The target is the ribonuclease VapC from Paenibacillus: MGYLFDTNAAIALHRLDSSLDRVIRQAEKDKENIFFSVITQSEFIAGLSTDTDLDLIPFLSGDFIAVDSEIAVKAGRIRREQKEKFARKLKTPDALILATAIINRLVLVTADQDLQFAESEYKVKMINFNRSES

The starting binder is a nanobody: QVQLVESGGALVQPGGSLRLSCAASGFTSNILFMRWYRQAPGKEREWVAGILLKSDKTSYEDSVEGRFTISRDDARNTVYLQMNSLKPEDTAVYYCAALVRRKRGSLTLYWGQGTQVTVSS

The predicted pose of the binder on its target:
């Protein structure tokens, strides 16, 4: 079961943040790969000051998991269900990343505690890499 | 495939210094960063230091910052760990690791065999 790093995890990887070390070691111990969504690619690039920084961020030059129709439909259903059943306003980028993890059976790696509902509601395995934030 | 070979581990007295080397070979152009980890007896393997190969940005675990320095020789795909002011708690097997982009999609971590560092009087 591979790992899907969200945008905050991708930022932490770029900064060589030690909070990710346990997750990276666990992925290697399990002989699993680390993946990113095209949504994370877009969000990371939006945070750059210029395109000249792209050469310094080598994971951005690789392939990313695309959003196909199956992922898009799943994300739309999640957003509708969350709003209708729980009055939760899940943003489209988060829903697409969550749907990518569900469809591809990936462990979602995130610092976002607002996504914890997905573990029980959608049976997504999750790792919060900033767990010791207290 | 990438192969990593560590060297330089030794027995040293407290306060001493060592330089570890990690030589990478194979498809080294796809290495994104290299890291040092260590594993003390009875403990889990822990991160020590890392370097992004394109930018030379470095980072260190708190207990080694100021004492250890990671650097590289990009002409030879070799990464070094200079360890100064060594303490008995630095005793461990030191592993080199490389994060590599494979097949244009995923990142995979490759490990070396390890080199033993022992700090004791």
């Amino acid at each position: 079961m591979g790992y899907l790093f969200d945008t905050n995890a991708a930022i932490a990887l770029h900064r060589l943040d030690s909070s990710l070390d346990r997750v990276i070691r666990q992925a290697e111990k399990d002989k699993e790969n680390i993946f990113f969504s095209v949504i994370t690619q877009s969000e990371f690039i939006a945070g750059l000051s210029t395109d000249t920084d792209l050469d310094l961020i080598p994971f951005l030059s690789g392939d990313f998991i695309a959003v196909d129709s199956e992922i898009a439909v799943k994300a739309g259903r999640i957003r509708r269900e969350q709003k209708e059943k729980f009055a939760r306003k899940l943003k489209t980028p988060d829903a697409l990343i969550l749907a990518t993890a569900i469809i591809n059976r990936l462990v979602l790696v995130t610092a976002d505690q607002d996504l914890q509902f997905a573990e029980s509601e959608y049976k997504v395995k999750m790792i919060n890499f900033n767990r010791s934030e207290s | 495939q990438v192969q990593l070979v560590e060297s330089g581990g030794a027995l040293v007295q407290p306060g001493g210094s060592l330089r570890l080397s990690c030589a990478a070979s194979g498809f080294t152009s796809n290495i994104l960063f290299m890291r040092w980890y260590r594993q003390a007896p009875g403990k889990e393997r822990e991160w020590v230091a890392g370097i992004l190969l394109k930018s030379d940005k470095t980072s260190y675990e708190d207990s080694v910052e100021g004492r250890f320095t990671i650097s590289r020789d990009d002409a030879r795909n070799t990464v070094y760990l200079q360890m100064n002011s060594l303490k008995p708690e630095d005793t461990a097997v030191y592993y080199c690791a490389a994060l590599v982009r494979r097949k244009r999609g995923s990142l995979t971590l490759y490990w070396g065999q390890g080199t033993q560092v022992t700090v004791s009087s």

The site on VapC combines helical residues, including L13, H14, D21, I24, R25, E28, P58 and F59, with loop residues L16, N33 to F36 and G62 to F64. Numbering runs sequentially along each chain rather than by an antibody scheme.

None of these binders has been made or assayed; all structures and outcomes are computed. Each trial is compared with the parent, the best design so far. The first parent, the starting nanobody, has no reliably modelled position on the target.

## Trial 1: position 109

Replacing L with K at position 109, in CDR3, is predicted to impair binding. A hydrophobic side chain becomes positively charged, but neither design docks convincingly, so contacts cannot explain the result.

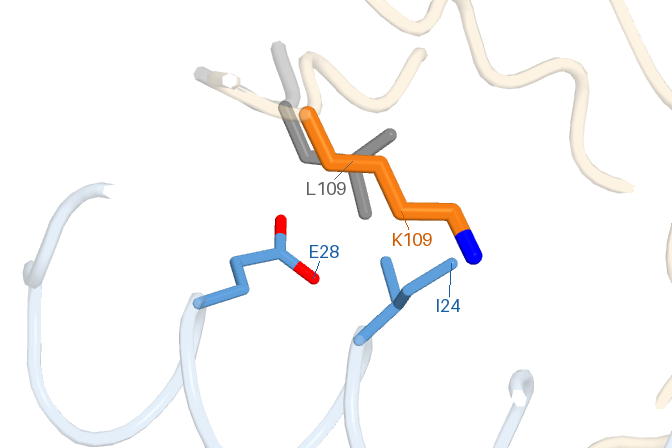
L to K at position 109, with the old side chain gray, the new one orange and target I24 and E28 blue. In every panel, a dashed line is a polar contact in that particular model; the description keeps to bonds found in a majority of the models.

## Trial 2: positions 33 and 59

F to K at position 33 in CDR1, with S to F at position 59 in CDR2, ranks lower. One loop loses an aromatic ring and another gains one, but the binder's placement remains uncertain.

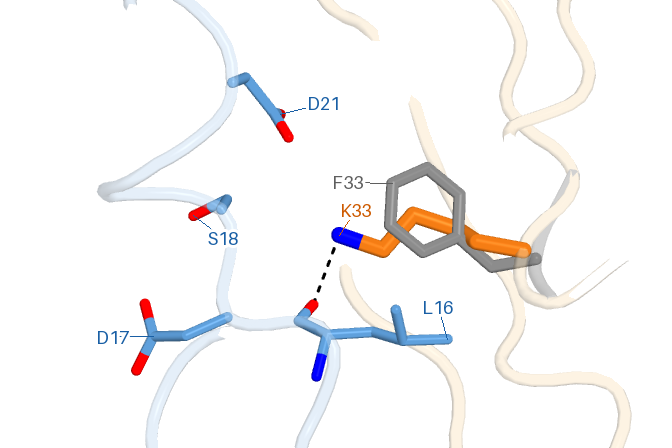
F to K at position 33 near target L16, D17, S18 and D21, with the parent laid onto the variant's pose.

## Trial 3: position 35

R to N at position 35, in CDR1, is predicted to be damaging. A long, charged side chain becomes a short amide, again with no dependable interface to interpret.

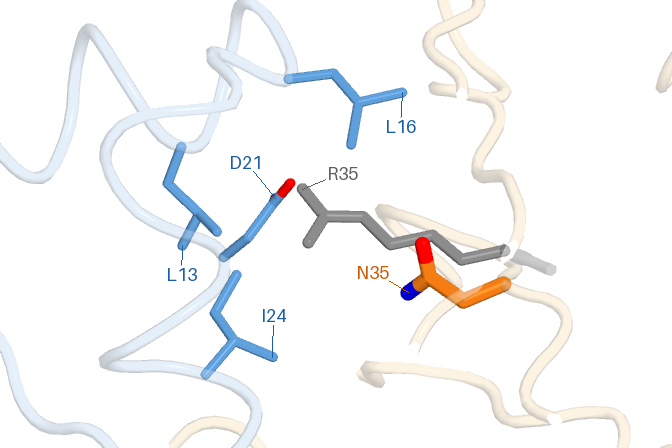
R to N at position 35, with target L13, L16, D21 and I24.

## Trial 4: position 57

K to I at position 57, in CDR2, is predicted to improve binding greatly. The nanobody now adopts a well-defined pose, with I57 against target L16. A branched hydrocarbon plausibly suits that leucine better than a charged lysine does. This design becomes the parent.

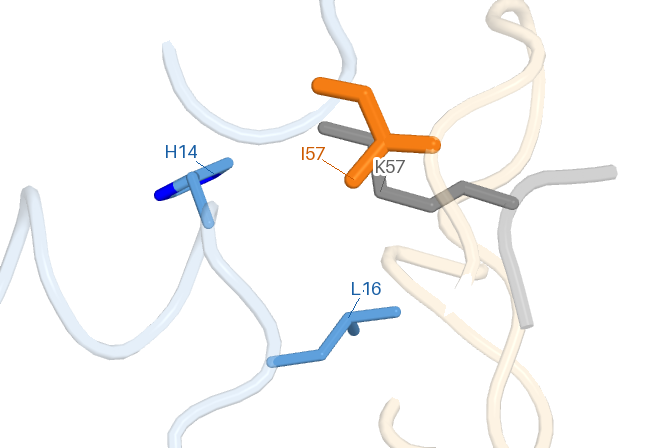
K to I at position 57, with target H14 and L16.

## Trial 5: positions 50 and 57

G to L at position 50 and I to N at position 57, both in CDR2, together rank far lower. In the parent, G50 grazes target L16 and I57 rests against it; the variant has no reliable pose. Leucine may crowd a tight space, or asparagine may be too polar a partner for L16.

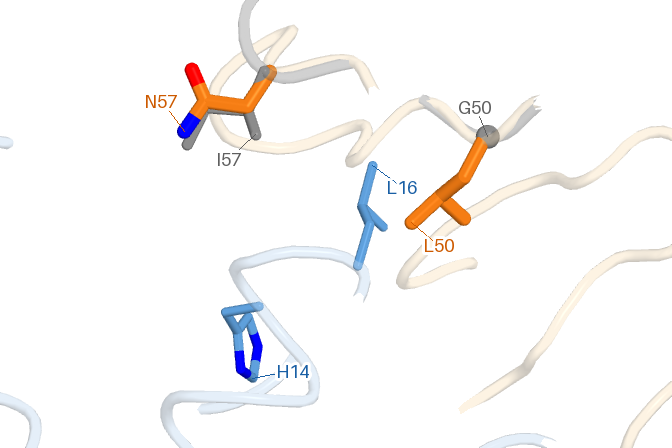
G to L at position 50 and I to N at position 57 near target H14 and L16, with the variant laid onto the parent's pose.

## Trial 6: positions 52 and 101

L to V at position 52 in CDR2, with R to Q at position 101 in CDR3, is predicted to be very damaging. V52 keeps target L16 but exchanges H14 for P58. The parent's R101 lies against target F36, P58, F59 and G62 and hydrogen-bonds to the backbone of F59 and D63, whereas Q101 only brushes this region.

Binder K103 and S106 also lose their hydrogen bonds to target D63 and N33, respectively. Glutamine may lack the necessary reach, though the two replacements cannot be judged separately.

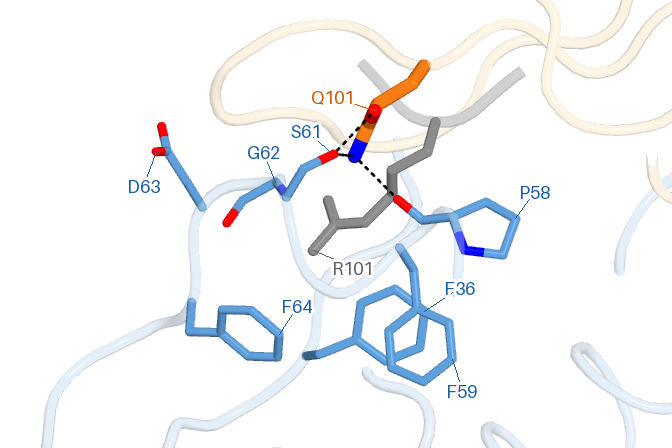
R to Q at position 101, with target F36, P58, F59 and S61 to F64.

## Trial 7: position 109

L to F at position 109 is predicted to impair binding severely. The parent's leucine packs against target E28, while the variant cannot be placed with confidence. The larger, rigid ring may fit poorly beside this helix.

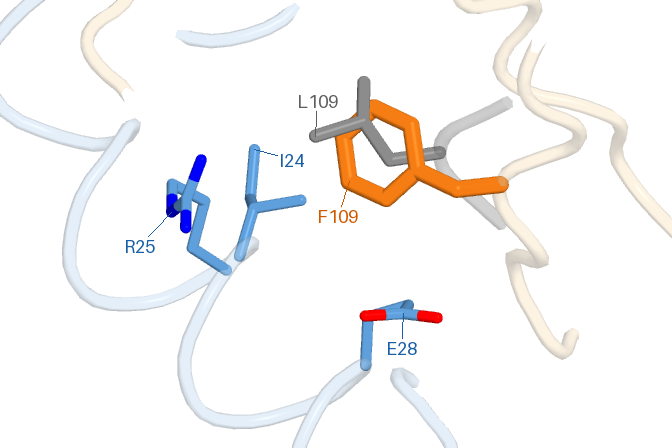
L to F at position 109, with target I24, R25 and E28.

## Trial 8: positions 106 and 109

S to G at position 106 and L to V at position 109, both in CDR3, rank far below the parent. Glycine gives up serine's hydrogen bond and packing with target N33, although V109 still meets E28 and adds I24. Binder K103 loses its bond to target D63, and binder L107 leaves target I34, suggesting that the pair unsettles the loop.

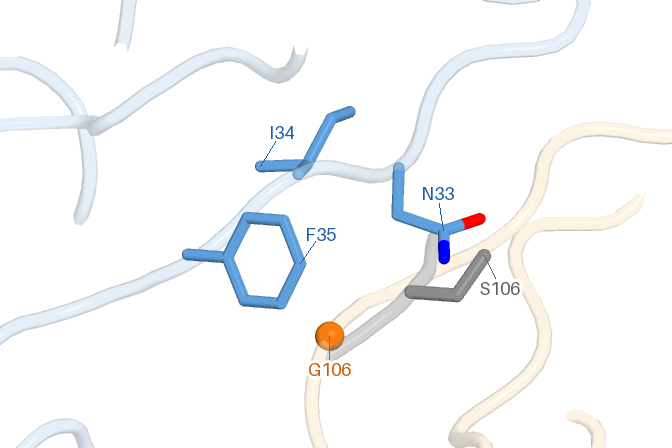
S to G at position 106, with target N33, I34 and F35.

## Trial 9: position 28

T to V at position 28, in CDR1, ranks lower. Neither residue makes lasting contact with the target. The hydrogen bond from binder S106 to target N33 disappears, but local contacts do not explain why swapping a hydroxyl for a methyl would cause this.

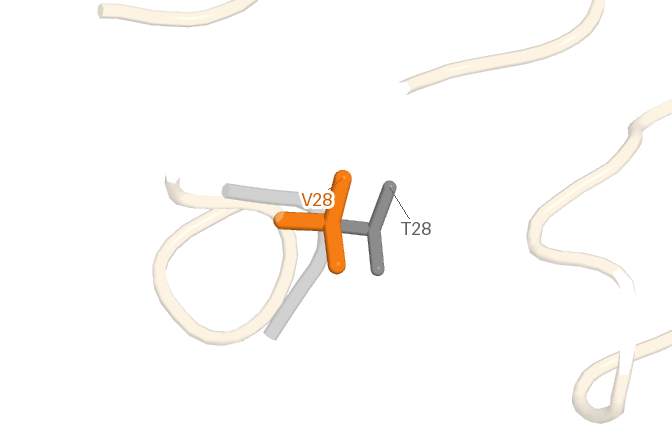
T to V at position 28, with no target residue close enough to draw.

## Trial 10: positions 54 and 107

K to L at position 54 in CDR2, with L to W at position 107 in CDR3, is predicted to be highly damaging. The parent's K54 only skims target L56 and P58, while L107 sits against I34 and F36. The variant loses its defined pose. Tryptophan may be too bulky for that patch, though position 54 could also contribute.

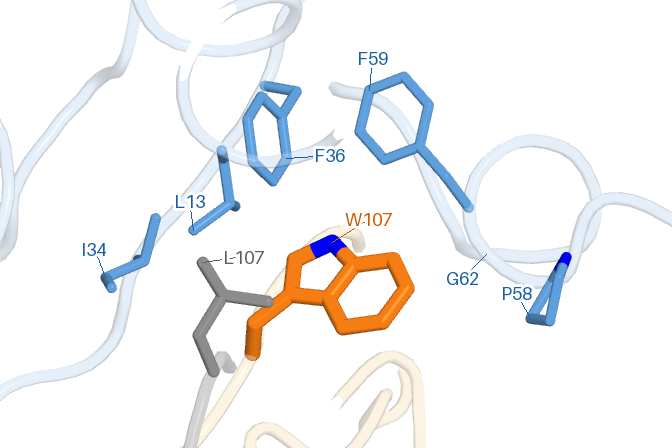
L to W at position 107, with target L13, I34, F36 and F59.

## Trial 11: position 101

R to W at position 101 ranks far lower. Tryptophan retains packing with target F36, F59 and G62 but loses P58 and the hydrogen bonds to the F59 and D63 backbone. Binder K103 and S106 lose their hydrogen bonds too. This single replacement suggests that bulk is insufficient: arginine's flexible stem and hydrogen-donating tip appear to anchor CDR3.

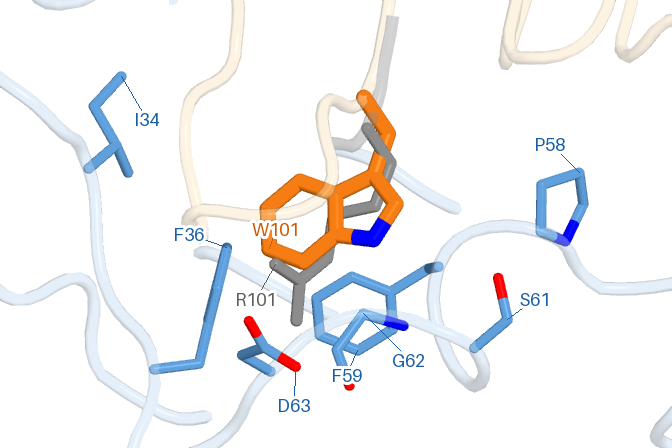
R to W at position 101, with target F36, P58, F59, G62 and D63.

## Trial 12: positions 32 and 103

L to T at position 32 in CDR1, with K to T at position 103 in CDR3, is predicted to impair binding greatly. L32 covers target P58 and F59, whereas the shorter threonine reaches only P58. T103 loses the backbone-to-backbone hydrogen bond with target D63. That bond uses no side-chain atoms, so its loss may reflect a change in loop shape.

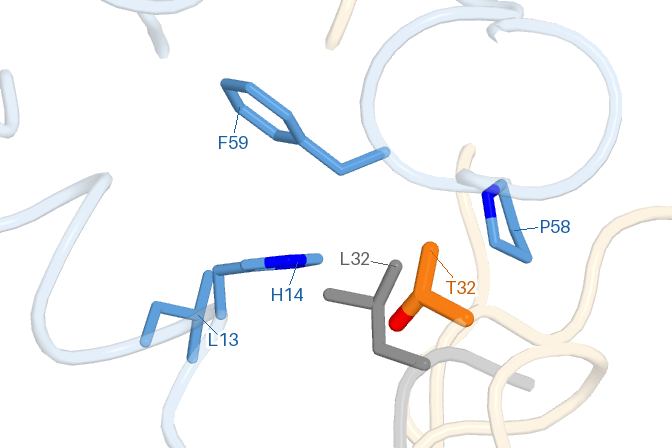
L to T at position 32, with target L13, H14, P58 and F59.

## Trial 13: positions 103 and 109

K to G at position 103, with L to F at position 109, ranks much lower. Position 103 again loses target D63, and F109 meets I24 instead of E28. Binder R101 also loses its hold on target F59 and G62. Glycine may loosen the loop, but phenylalanine alone is already very damaging in the predictions.

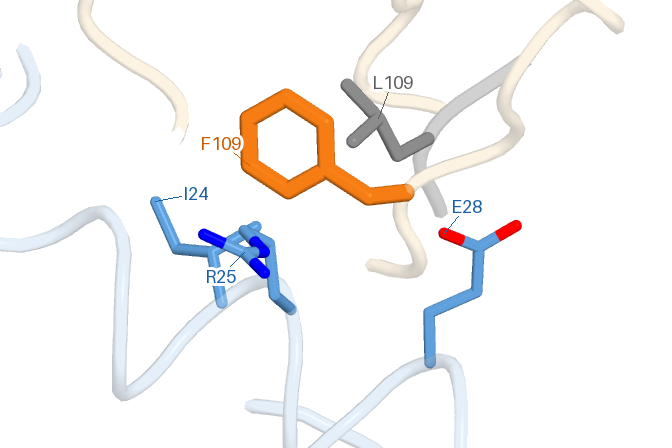
L to F at position 109, beside target I24, R25 and E28.

## Trial 14: positions 33 and 102

F to D at position 33 in CDR1, with R to Q at position 102 in CDR3, is predicted to be advantageous. D33 keeps contact with target L16 but gives up L13. Position 102 stays peripheral, now brushing target D63 as well as G62.

New hydrogen bonds appear elsewhere, from binder S59 to the backbone of target L16 and from binder S106 to that of target I34. The loops may settle more favorably, but neither replacement can take sole credit. Both are carried into the new parent.

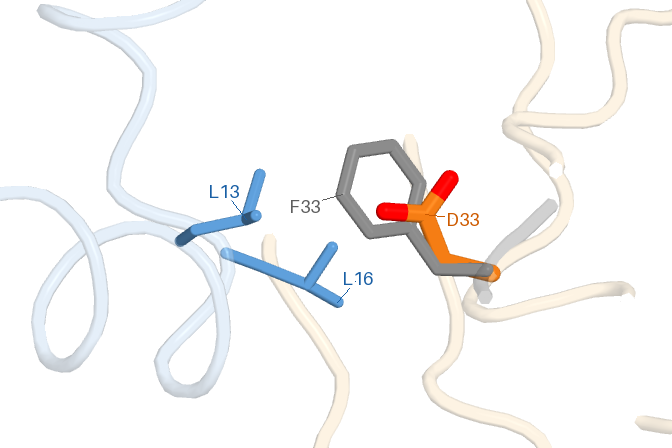
F to D at position 33, with target L13 and L16.

## Trial 15: position 102

Q to N at position 102 is predicted to be tolerated, ranking about level with the parent. The shorter amide loses its glancing contacts with target G62 and D63, while binder L107 gains target L13. Those light contacts seem to matter little, and the parent is retained.

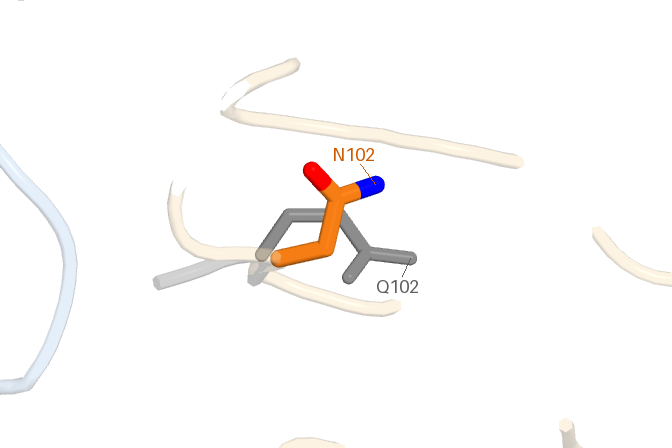
Q to N at position 102, with no target residue near enough to show.

## What the target favors

The best design carries K to I at position 57, F to D at position 33 and R to Q at position 102. It ranks far above the start and has a confidently modelled interface: QVQLVESGGALVQPGGSLRLSCAASGFTSNILDMRWYRQAPGKEREWVAGILLKSDITSYEDSVEGRFTISRDDARNTVYLQMNSLKPEDTAVYYCAALVRQKRGSLTLYWGQGTQVTVSS

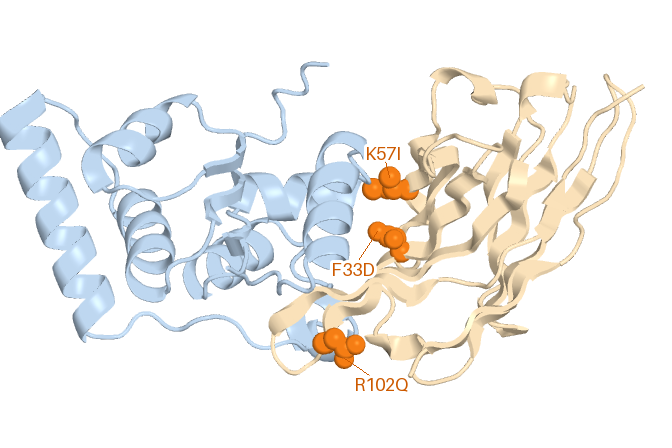
The final complex, with the target pale blue, the binder pale orange and side chains that differ from the start as orange spheres.

The predictions favor hydrophobic side chains near target L16, with leucine at binder position 52 and isoleucine at 57. Introducing I57 gives the one large gain, although its L16 contact is not evident in the final model. D33 and Q102 are favored as a pair, and asparagine also serves at 102.

In CDR3, they favor arginine at 101 for packing and bonds to the target backbone, K103 paired through its backbone with target D63, and serine at 106 bonded to target N33 and I34. Leucines suit binder positions 32, 107 and 109, facing target P58 and F59, I34 and F36, and E28, respectively.

The modelled interface also includes a salt bridge from binder R35 to target D21, and hydrogen bonds from framework Y37 and W111 to target D21 and E28, although these framework positions are never varied.

The predictions argue against aromatic rings at 101 or 109 and valine at 28. Less directly, through paired replacements, they discourage extra bulk at 50 or 107 and glycine at 103 or 106.